# Side-chain replacements in a minibinder against a CbrC family protein

The surface covered by the binder, on a CbrC family protein from Photobacterium, consisted largely of loops, with smaller contributions from helices and strands. It mixed aromatic residues and prolines with several glutamates.

Target sequence: MVEFKYHKTPVSSGVFIASNAECPVCLKRTTYSYIGPFYAYSEVDGICPDCINSGLAAQKYSAEFVDELYLSEDIGIEKKIELTTKTPGVFFPQEEVWPAHCDDFCQFNKYLNSIDIDYLINNRAEIERLCFFLELSIEDFISELNREYSPLKCLEFQCLNCGKIMLVANYE

Starting sequence of the 66-residue minibinder: MPGRYDGYYRVRVKDENGEIYEYLIPQESSFDLEEFIKDFSEDLKRKVRLVVRNKVKQYRQLFGDR

Structure prediction before any mutation:
């Protein structure tokens, strides 16, 4: 699968499914079909990873895969185009606030399902910030992440320039 | 800005004139979205429907098998 600048885990995050469908953009059979966020008038099945990465899918359907309305105004248009039209989207639990750091958008790594003590030590300030927003103690946040059917979802992003971990979380 | 569940989709759209609107759309299946938006411009109706469609997909993907 092609590598995306802003999305590390397009298959395991659940925005692609295994498929043998024909891509409606390039007309080639694909091994993966896109099922993530798709901001277009038409509902479209079978879009392949290559047609997202090239921008051809977004061009054909006048579409975005990431909602531009929540993006930092400080980030330049070329990076916004890369994110909104050439990156598979990510399902957020509420507002689609894609974080930015060091004058670029962060890369989506994974949904965070658990943390250990080393993770907490290395990311304490970010976890404290998130817990203040969520009105949770750190203990309750950790407990909630460990629940199989938690109404809380946490997304781990990472700055592409300095490696800082950025967390986004909200309730169902 | 609270991080707690409140039973709504938070929908933000920009109309053809660049004006930004924000709506709280109940998640209940009985909510009549078409009645809610009936007096919106056609451009705004399309954008609200599109965003709600993606919010529903998002909910099902993240929480639908609970």
């Amino acid at each position: 699968m092609v590598e995306f600048k802003y999305h590390k885990t397009p298959v395991s995050s659940g925005v692609f499914i295994a498929s043998n469908a024909e891509c409606p953009v390039c007309l080639k059979r694909t091994t993966y079909s896109y099922i993530g966020p798709f901001y277009a008038y038409s509902e479209v099945d079978g879009i392949c990873p290559d047609c997202i990465n090239s921008g051809l899918a977004a061009q054909k359907y006048s579409a975005e895969f990431v909602d531009e309305l929540y993006l930092s105004e400080d980030i330049g248009i070329e990076k916004k185009i890369e994110l909104t039209t050439k990156t598979p989207g990510v399902f957020f639990p509420q507002e689609e606030v894609w974080p930015a750091h060091c004058d670029d958008f962060c890369q989506f790594n994974k949904y965070l399902n658990s943390i250990d003590i080393d993770y907490l030590i290395n990311n304490r300030a970010e976890i404290e910030r998130l817990c203040f927003f969520l009105e949770l103690s750190i203990e309750d946040f950790i407990s909630e992440l460990n629940r199989e059917y938690s109404p809380l979802k946490c997304l781990e992003f990472q700055c592409l320039n300095c490696g800082k971990i950025m967390l986004v979380a909200n309730y169902e | 800005m609270p991080g707690r569940y409140d039973g709504y989709y938070r929908v933000r759209v920009k109309d053809e004139n660049g004006e930004i609107y924000e709506y709280l759309i109940p998640q209940e299946s009985s909510f009549d979205l078409e009645e809610f938006i009936k007096d919106f411009s056609e451009d705004l109706k399309r954008k609200v429907r599109l965003v709600v469609r993606n919010k529903v997909k998002q909910y099902r993907q993240l929480f639908g098998d609970r």

All structures and binding outcomes were computed predictions, not measurements. Each round was compared with the template, the best design up to that point. Replaced residues always belong to the binder, and their partners are marked as the target's.

## 1. Positions 10 and 63

This round put glutamate in place of Arg10 and tyrosine in place of Phe63. Arg10, on the first strand, had formed a salt bridge with target Glu95, while Phe63, on the second helix, lay against target Pro93, Pro151, Lys153 and Glu172.

The predicted consequence was greatly weakened binding, and no reliable complex emerged. Repulsion between the new glutamate and target Glu95 was a likely cause, although this replacement was not tested alone.

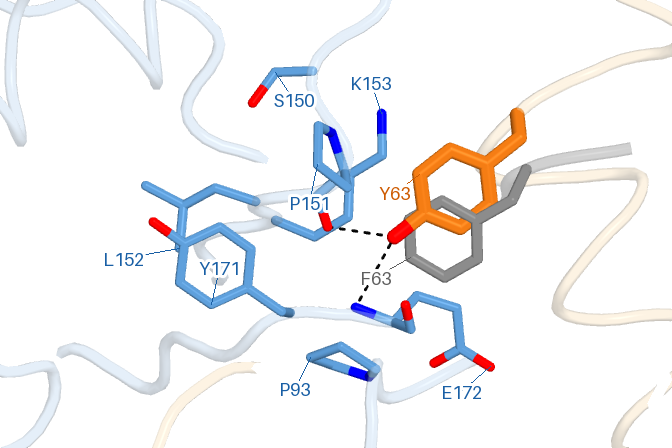
Tyrosine in place of Phe63 near target Pro93 and Pro151, with the old side chain gray, the new one orange and target residues blue. In every panel, a dashed line is a polar contact in that particular model; the text goes by what most predictions agree on, which may be fewer bonds.

## 2. Positions 2, 14 and 53

The variant carried glutamine in place of Pro2, arginine in place of Lys14 and glutamine in place of Arg53. Pro2 had grazed target Phe133, and Lys14 rested on target Leu69. Arg53 had hydrogen-bonded to the target's Ala40 backbone and paired with its Glu43.

Scoring suggested poorer predicted binding. Binder Arg14 gained a salt bridge to target Glu68, but Gln53 kept neither polar link of the arginine. That loss, or a more flexible amino-terminal loop, may have outweighed the gain.

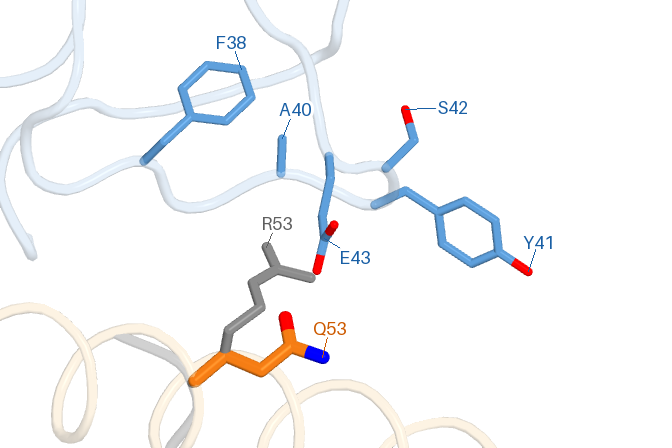
Glutamine in place of Arg53, beside target Ala40 and Glu43.

## 3. Position 10

Phenylalanine was tested in place of Arg10, the salt-bridge partner of target Glu95.

My reading of the prediction was a probable gain in affinity, and the variant became the template. The ring packed against target Glu95, binder Glu22 no longer sat near that like charge, and binder Pro2 settled onto target Phe133. A flat, strand-favoring side chain apparently served better here than an exposed ion pair.

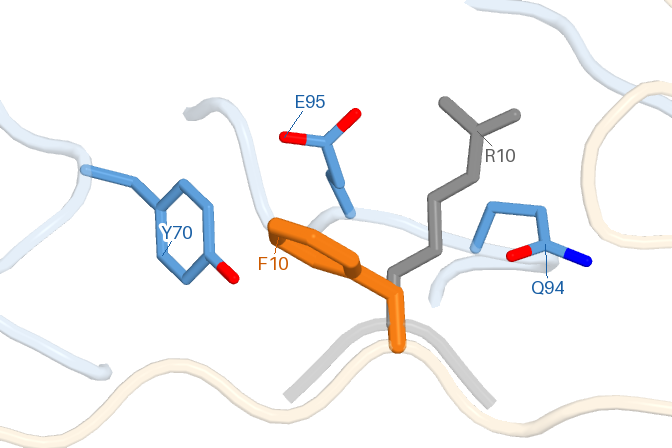
Phenylalanine in place of Arg10, beside target Tyr70, Gln94 and Glu95.

## 4. Positions 2 and 50

Arginine was introduced in place of Pro2, which touched target Phe133, and methionine in place of Leu50, a helix residue lying on target Tyr39, Ala40 and Tyr41.

Within the binding region, this pair was predicted to favor binding, and both replacements were carried forward. Met50 kept the same partners, Arg2 made only glancing contact, and binder Arg53 lost its salt bridge. Flexible methionine may have fitted the tyrosine-bearing loop better, but the contacts did not explain the gain.

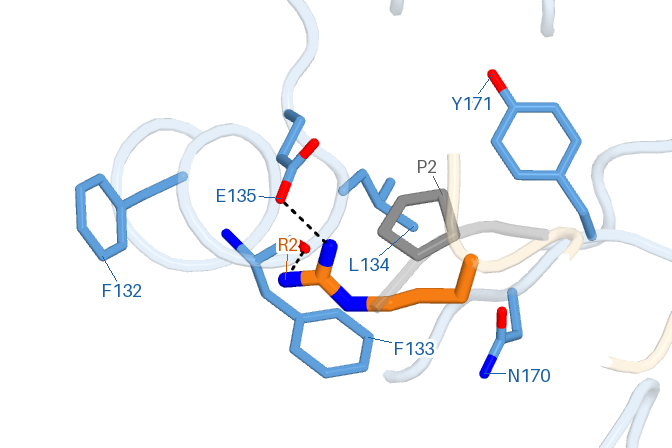
Arginine in place of Pro2, near target Phe133, Glu135 and Tyr171.

## 5. Positions 53, 63 and 66

This round combined proline in place of Arg53, histidine in place of Phe63 and alanine in place of Arg66. The old residues had touched the target around Ala40, Pro151 and Tyr149, respectively.

With these in place, the binder plausibly bound far worse, as modelled, and could not be placed with confidence. Proline probably disturbed the helix, though the other replacements may have contributed.

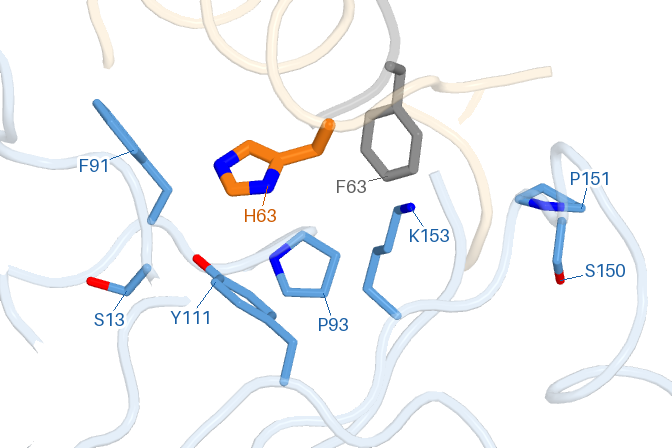
Histidine in place of Phe63, overlaid on the template's pose near target Pro93 and Pro151.

## 6. Position 54

Phenylalanine was put in place of Asn54, a helix residue that hydrogen-bonded to the target's Phe38 backbone and leaned on its Tyr39.

The computed consequence was much weaker binding, with no dependable arrangement of the two chains. A bulky ring cannot supply the amide's hydrogen bond and probably had no room so near the target backbone.

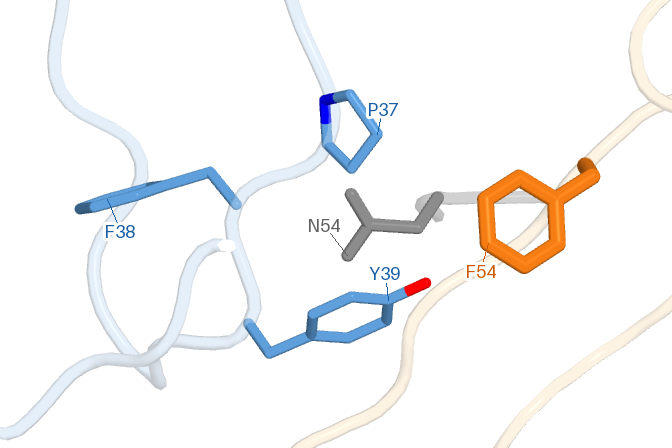
Phenylalanine in place of Asn54, overlaid on the template's pose beside target Pro37, Phe38 and Tyr39.

## 7. Positions 1, 2 and 59

The replacements were glycine in place of Met1, proline in place of Arg2 and histidine in place of Tyr59. Met1 had rested on target Tyr171, Arg2 had skimmed the same area, and Tyr59 had hydrogen-bonded to target Glu172.

Scoring pointed to better predicted binding, and all three entered the template. The restored Pro2 lay on target Phe133 and Glu135, and His59 kept the hydrogen bond. Gly1 made no lasting contact, but binder Arg4 now met target Tyr171. A better-seated loop was one possible explanation, though no replacement could be credited alone.

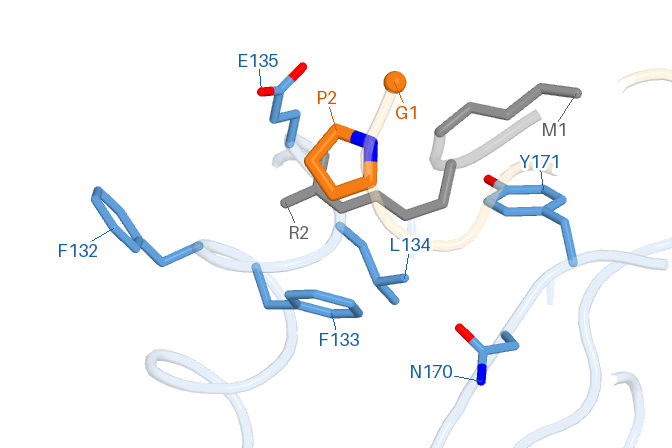
Proline in place of Arg2 and glycine in place of Met1, near target Phe133, Glu135 and Tyr171.

## 8. Position 61

Isoleucine was tried in place of Gln61, which lay against target Phe91 from the second helix.

I read the prediction as probably no real difference, so the template stood. Isoleucine touched the same ring, suggesting that this contact did not require an amide.

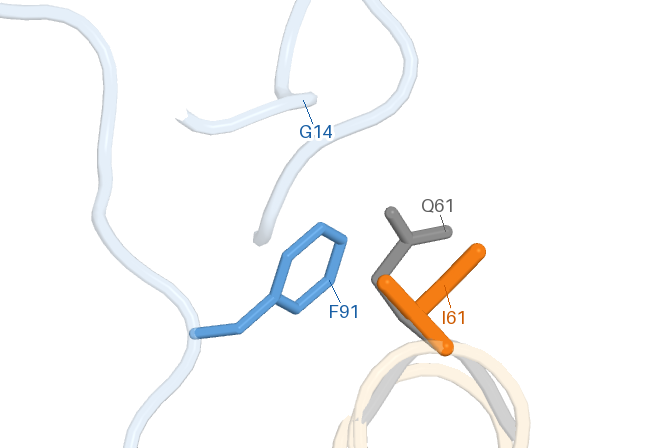
Isoleucine in place of Gln61, beside target Gly14 and Phe91.

## 9. Positions 9 and 61

The variant had phenylalanine in place of Tyr9, which brushed target Gln94, and tyrosine in place of Gln61, the neighbor of target Phe91.

The pair had a neutral influence on modelled binding and was not retained. Tyr61 additionally reached target Ser13, Gly14 and Tyr111, but small losses elsewhere may have offset this wider contact.

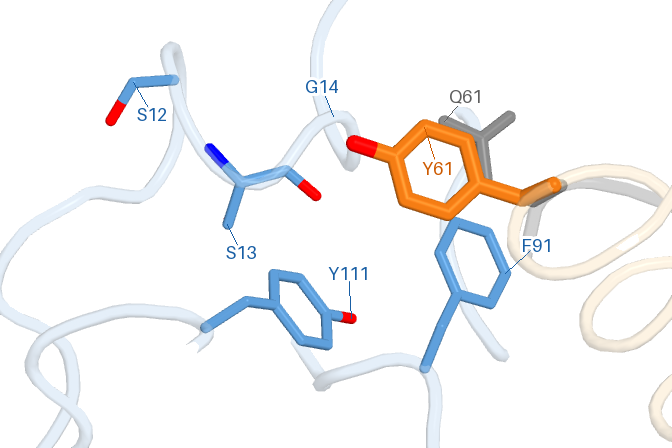
Tyrosine in place of Gln61, among target Ser13, Gly14, Phe91 and Tyr111.

## 10. Positions 12 and 43

Valine went in place of Arg12, a strand residue lying across target Leu69 and Tyr70, and leucine in place of Asp43, which scarcely reached target Tyr41.

With both in place, the binder was expected to bind far worse, and its position was uncertain. Valine was perhaps too short to cover the target helix, although a cost from leucine could not be excluded.

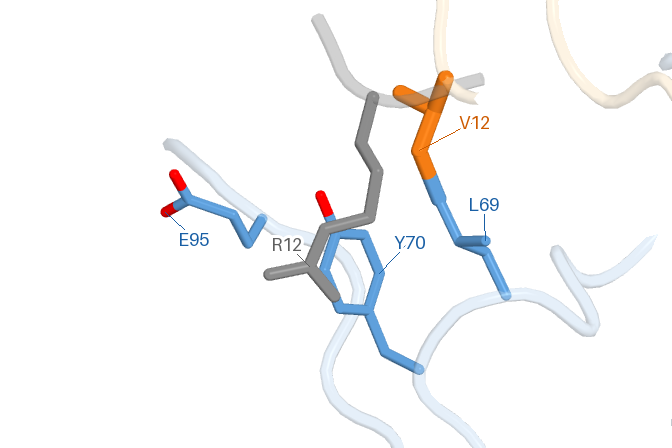
Valine in place of Arg12, near target Leu69 and Tyr70.

## 11. Positions 3, 9 and 63

This round put leucine in place of Gly3, phenylalanine in place of Tyr9 and tyrosine in place of Phe63. Gly3 had shared a backbone hydrogen bond with target Tyr171, Tyr9 had grazed target Gln94, and Phe63 had covered target Pro93 and Pro151.

The predicted consequence was preserved binding, leaving the template unchanged. Leu3 lost the backbone bond, while Tyr63 kept the ring's packing and bonded to the target's Pro151 backbone. This tolerance pointed to glutamate as the main liability in round 1.

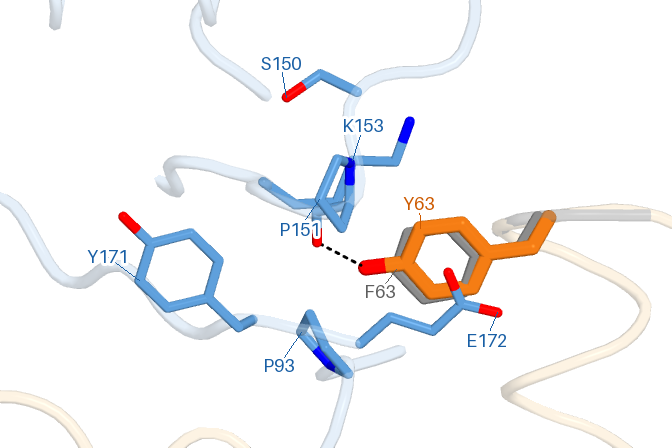
Tyrosine in place of Phe63, beside target Pro93, Pro151, Lys153 and Glu172.

## 12. Positions 5, 12 and 66

Phenylalanine stood in place of Tyr5, lysine in place of Arg12 and phenylalanine in place of Arg66. On the target, Tyr5 had hydrogen-bonded to Glu95, Arg12 had covered Leu69 and Tyr70, and Arg66 had paired with Glu172.

Scoring suggested essentially unchanged predicted binding, and the template was kept. Lys12 preserved the packing, consistent with a need for length there. The lost hydrogen bond and salt bridge appeared dispensable.

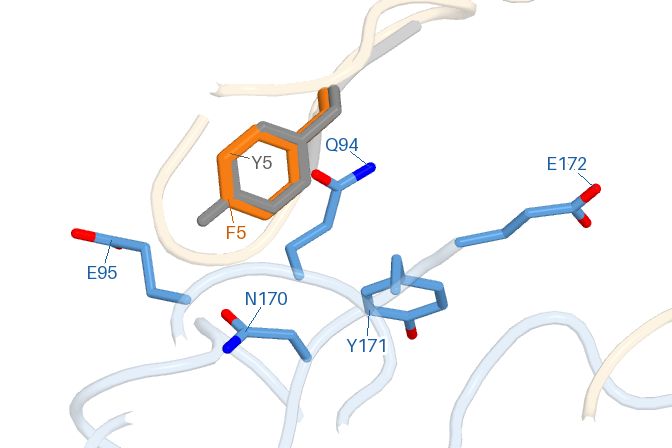
Phenylalanine in place of Tyr5, near target Gln94, Glu95 and Asn170.

## 13. Positions 2, 3 and 63

The variant carried glutamine in place of Pro2, leucine in place of Gly3 and lysine in place of Phe63. Their target partners had included Phe133, Tyr171 and Pro93, respectively.

My reading was a probable loss in computed affinity. The binder's amino-terminal loop loosened its hold, and Lys63 made only a backbone hydrogen bond to target Glu172. Losing the ring against the target's prolines was a likely cause, though Gln2 had also accompanied the decline in round 2.

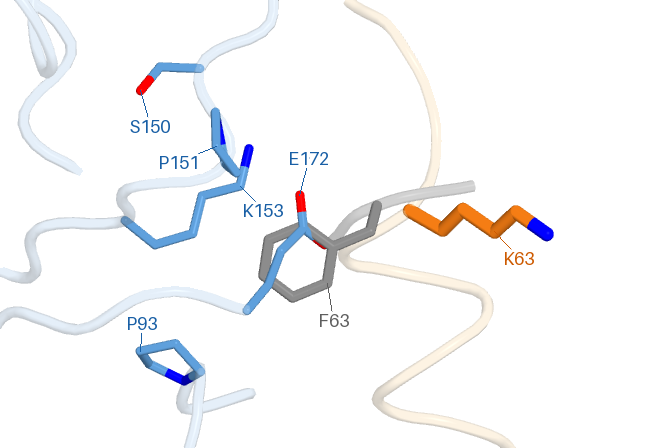
Lysine in place of Phe63, near target Pro93, Pro151 and Glu172.

## 14. Positions 5, 58 and 62

The replacements were arginine in place of Tyr5, tyrosine in place of Gln58 and valine in place of Leu62. Tyr5 had touched target Gln94 and Glu95, and Gln58 target Pro37 and Phe91. Leu62 had nestled among target Phe91, Phe92, Pro93, Tyr111 and Lys153.

Together they strongly disfavored modelled binding. Although Arg5 paired with target Glu95 and Tyr58 found new packing, Val62 reached only target Lys153, and the binder's first strand lost its backbone bonds to target Gln94. The shorter valine probably left the hydrophobic patch underfilled, while the bulkier Tyr58 may have shifted the binder.

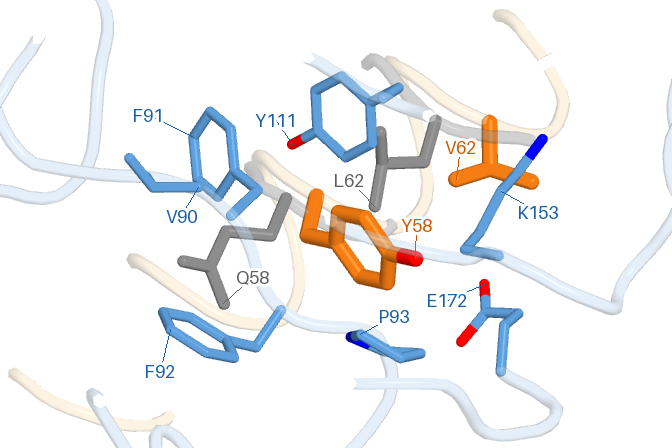
Tyrosine in place of Gln58 and valine in place of Leu62, around target Phe91, Phe92 and Pro93.

## 15. Positions 53 and 66

Tyrosine was put in place of Arg53, which contacted target Ala40 and Glu43, and asparagine in place of Arg66, the partner of target Glu172.

With these in place, the binder plausibly bound about the same, as predicted, and the template remained. Tyr53 still lay on target Glu43, whereas Asn66 hardly reached the target. Packing may therefore have mattered more than charge at position 53.

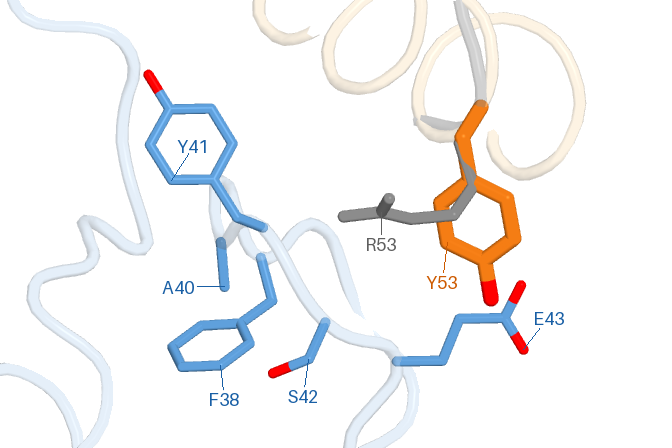
Tyrosine in place of Arg53, beside target Ala40 and Glu43.

## 16. Positions 5, 13 and 14

This round put aspartate in place of Tyr5 and tyrosine in place of both Val13 and Lys14. Tyr5 had engaged target Gln94 and Glu95, and Lys14 had rested on target Leu69, which Val13 only brushed.

The predicted consequence was sharply weakened binding. Tyr14 kept its contact, but Asp5 left its partners, and several binder hydrogen bonds to target Gln94 disappeared. An acid near target Glu95 and Glu172 was probably repelled, though Tyr13 may also have disturbed the fold.

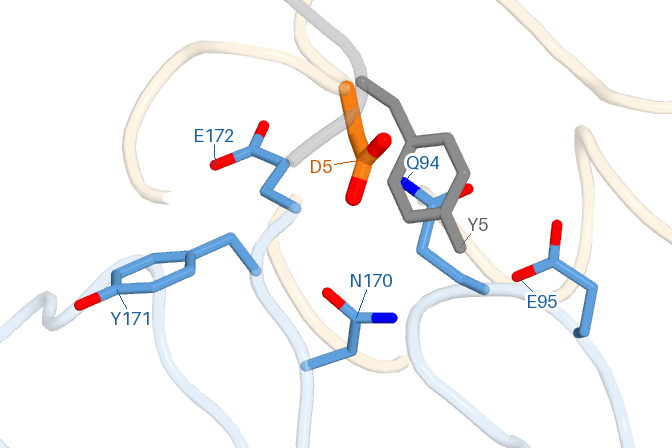
Aspartate in place of Tyr5, near target Gln94, Glu95 and Glu172.

## The best design and the target's preferences

The template from round 7 ranked best, with predicted binding far better than the start. It carried glycine in place of Met1, phenylalanine in place of Arg10, methionine in place of Leu50 and histidine in place of Tyr59.

Final sequence: GPGRYDGYYFVRVKDENGEIYEYLIPQESSFDLEEFIKDFSEDLKRKVRMVVRNKVKQHRQLFGDR

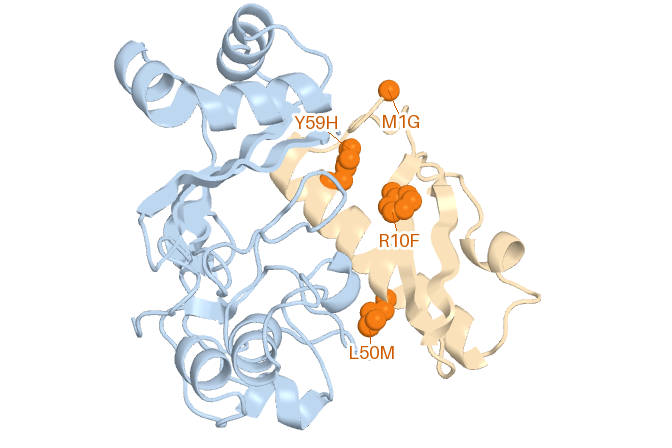
The final complex, with the target pale blue, the binder pale orange and side chains differing from the start as orange spheres.

The predictions favored a binder helix presenting leucine at 62 to the hydrophobic patch around target Phe91, and phenylalanine or tyrosine at 63 to target Pro93 and Pro151. Along the target loop from Phe38 to Tyr41, they favored a small hydrogen-bonding amide at 54. On the binder's first strand, they preferred phenylalanine at 10 and apparently a long side chain at 12, with the backbone bonded to target Gln94. Methionine at 50, proline at 2 and histidine at 59 were supported only in combination, while 61 and 66 tolerated varied chemistry.

The predictions argued against a bulky ring at 54. Less directly, since these came in groups, they also argued against acids at 5 or 10, valine at 12 or 62, lysine at 63 and proline within the interface helix.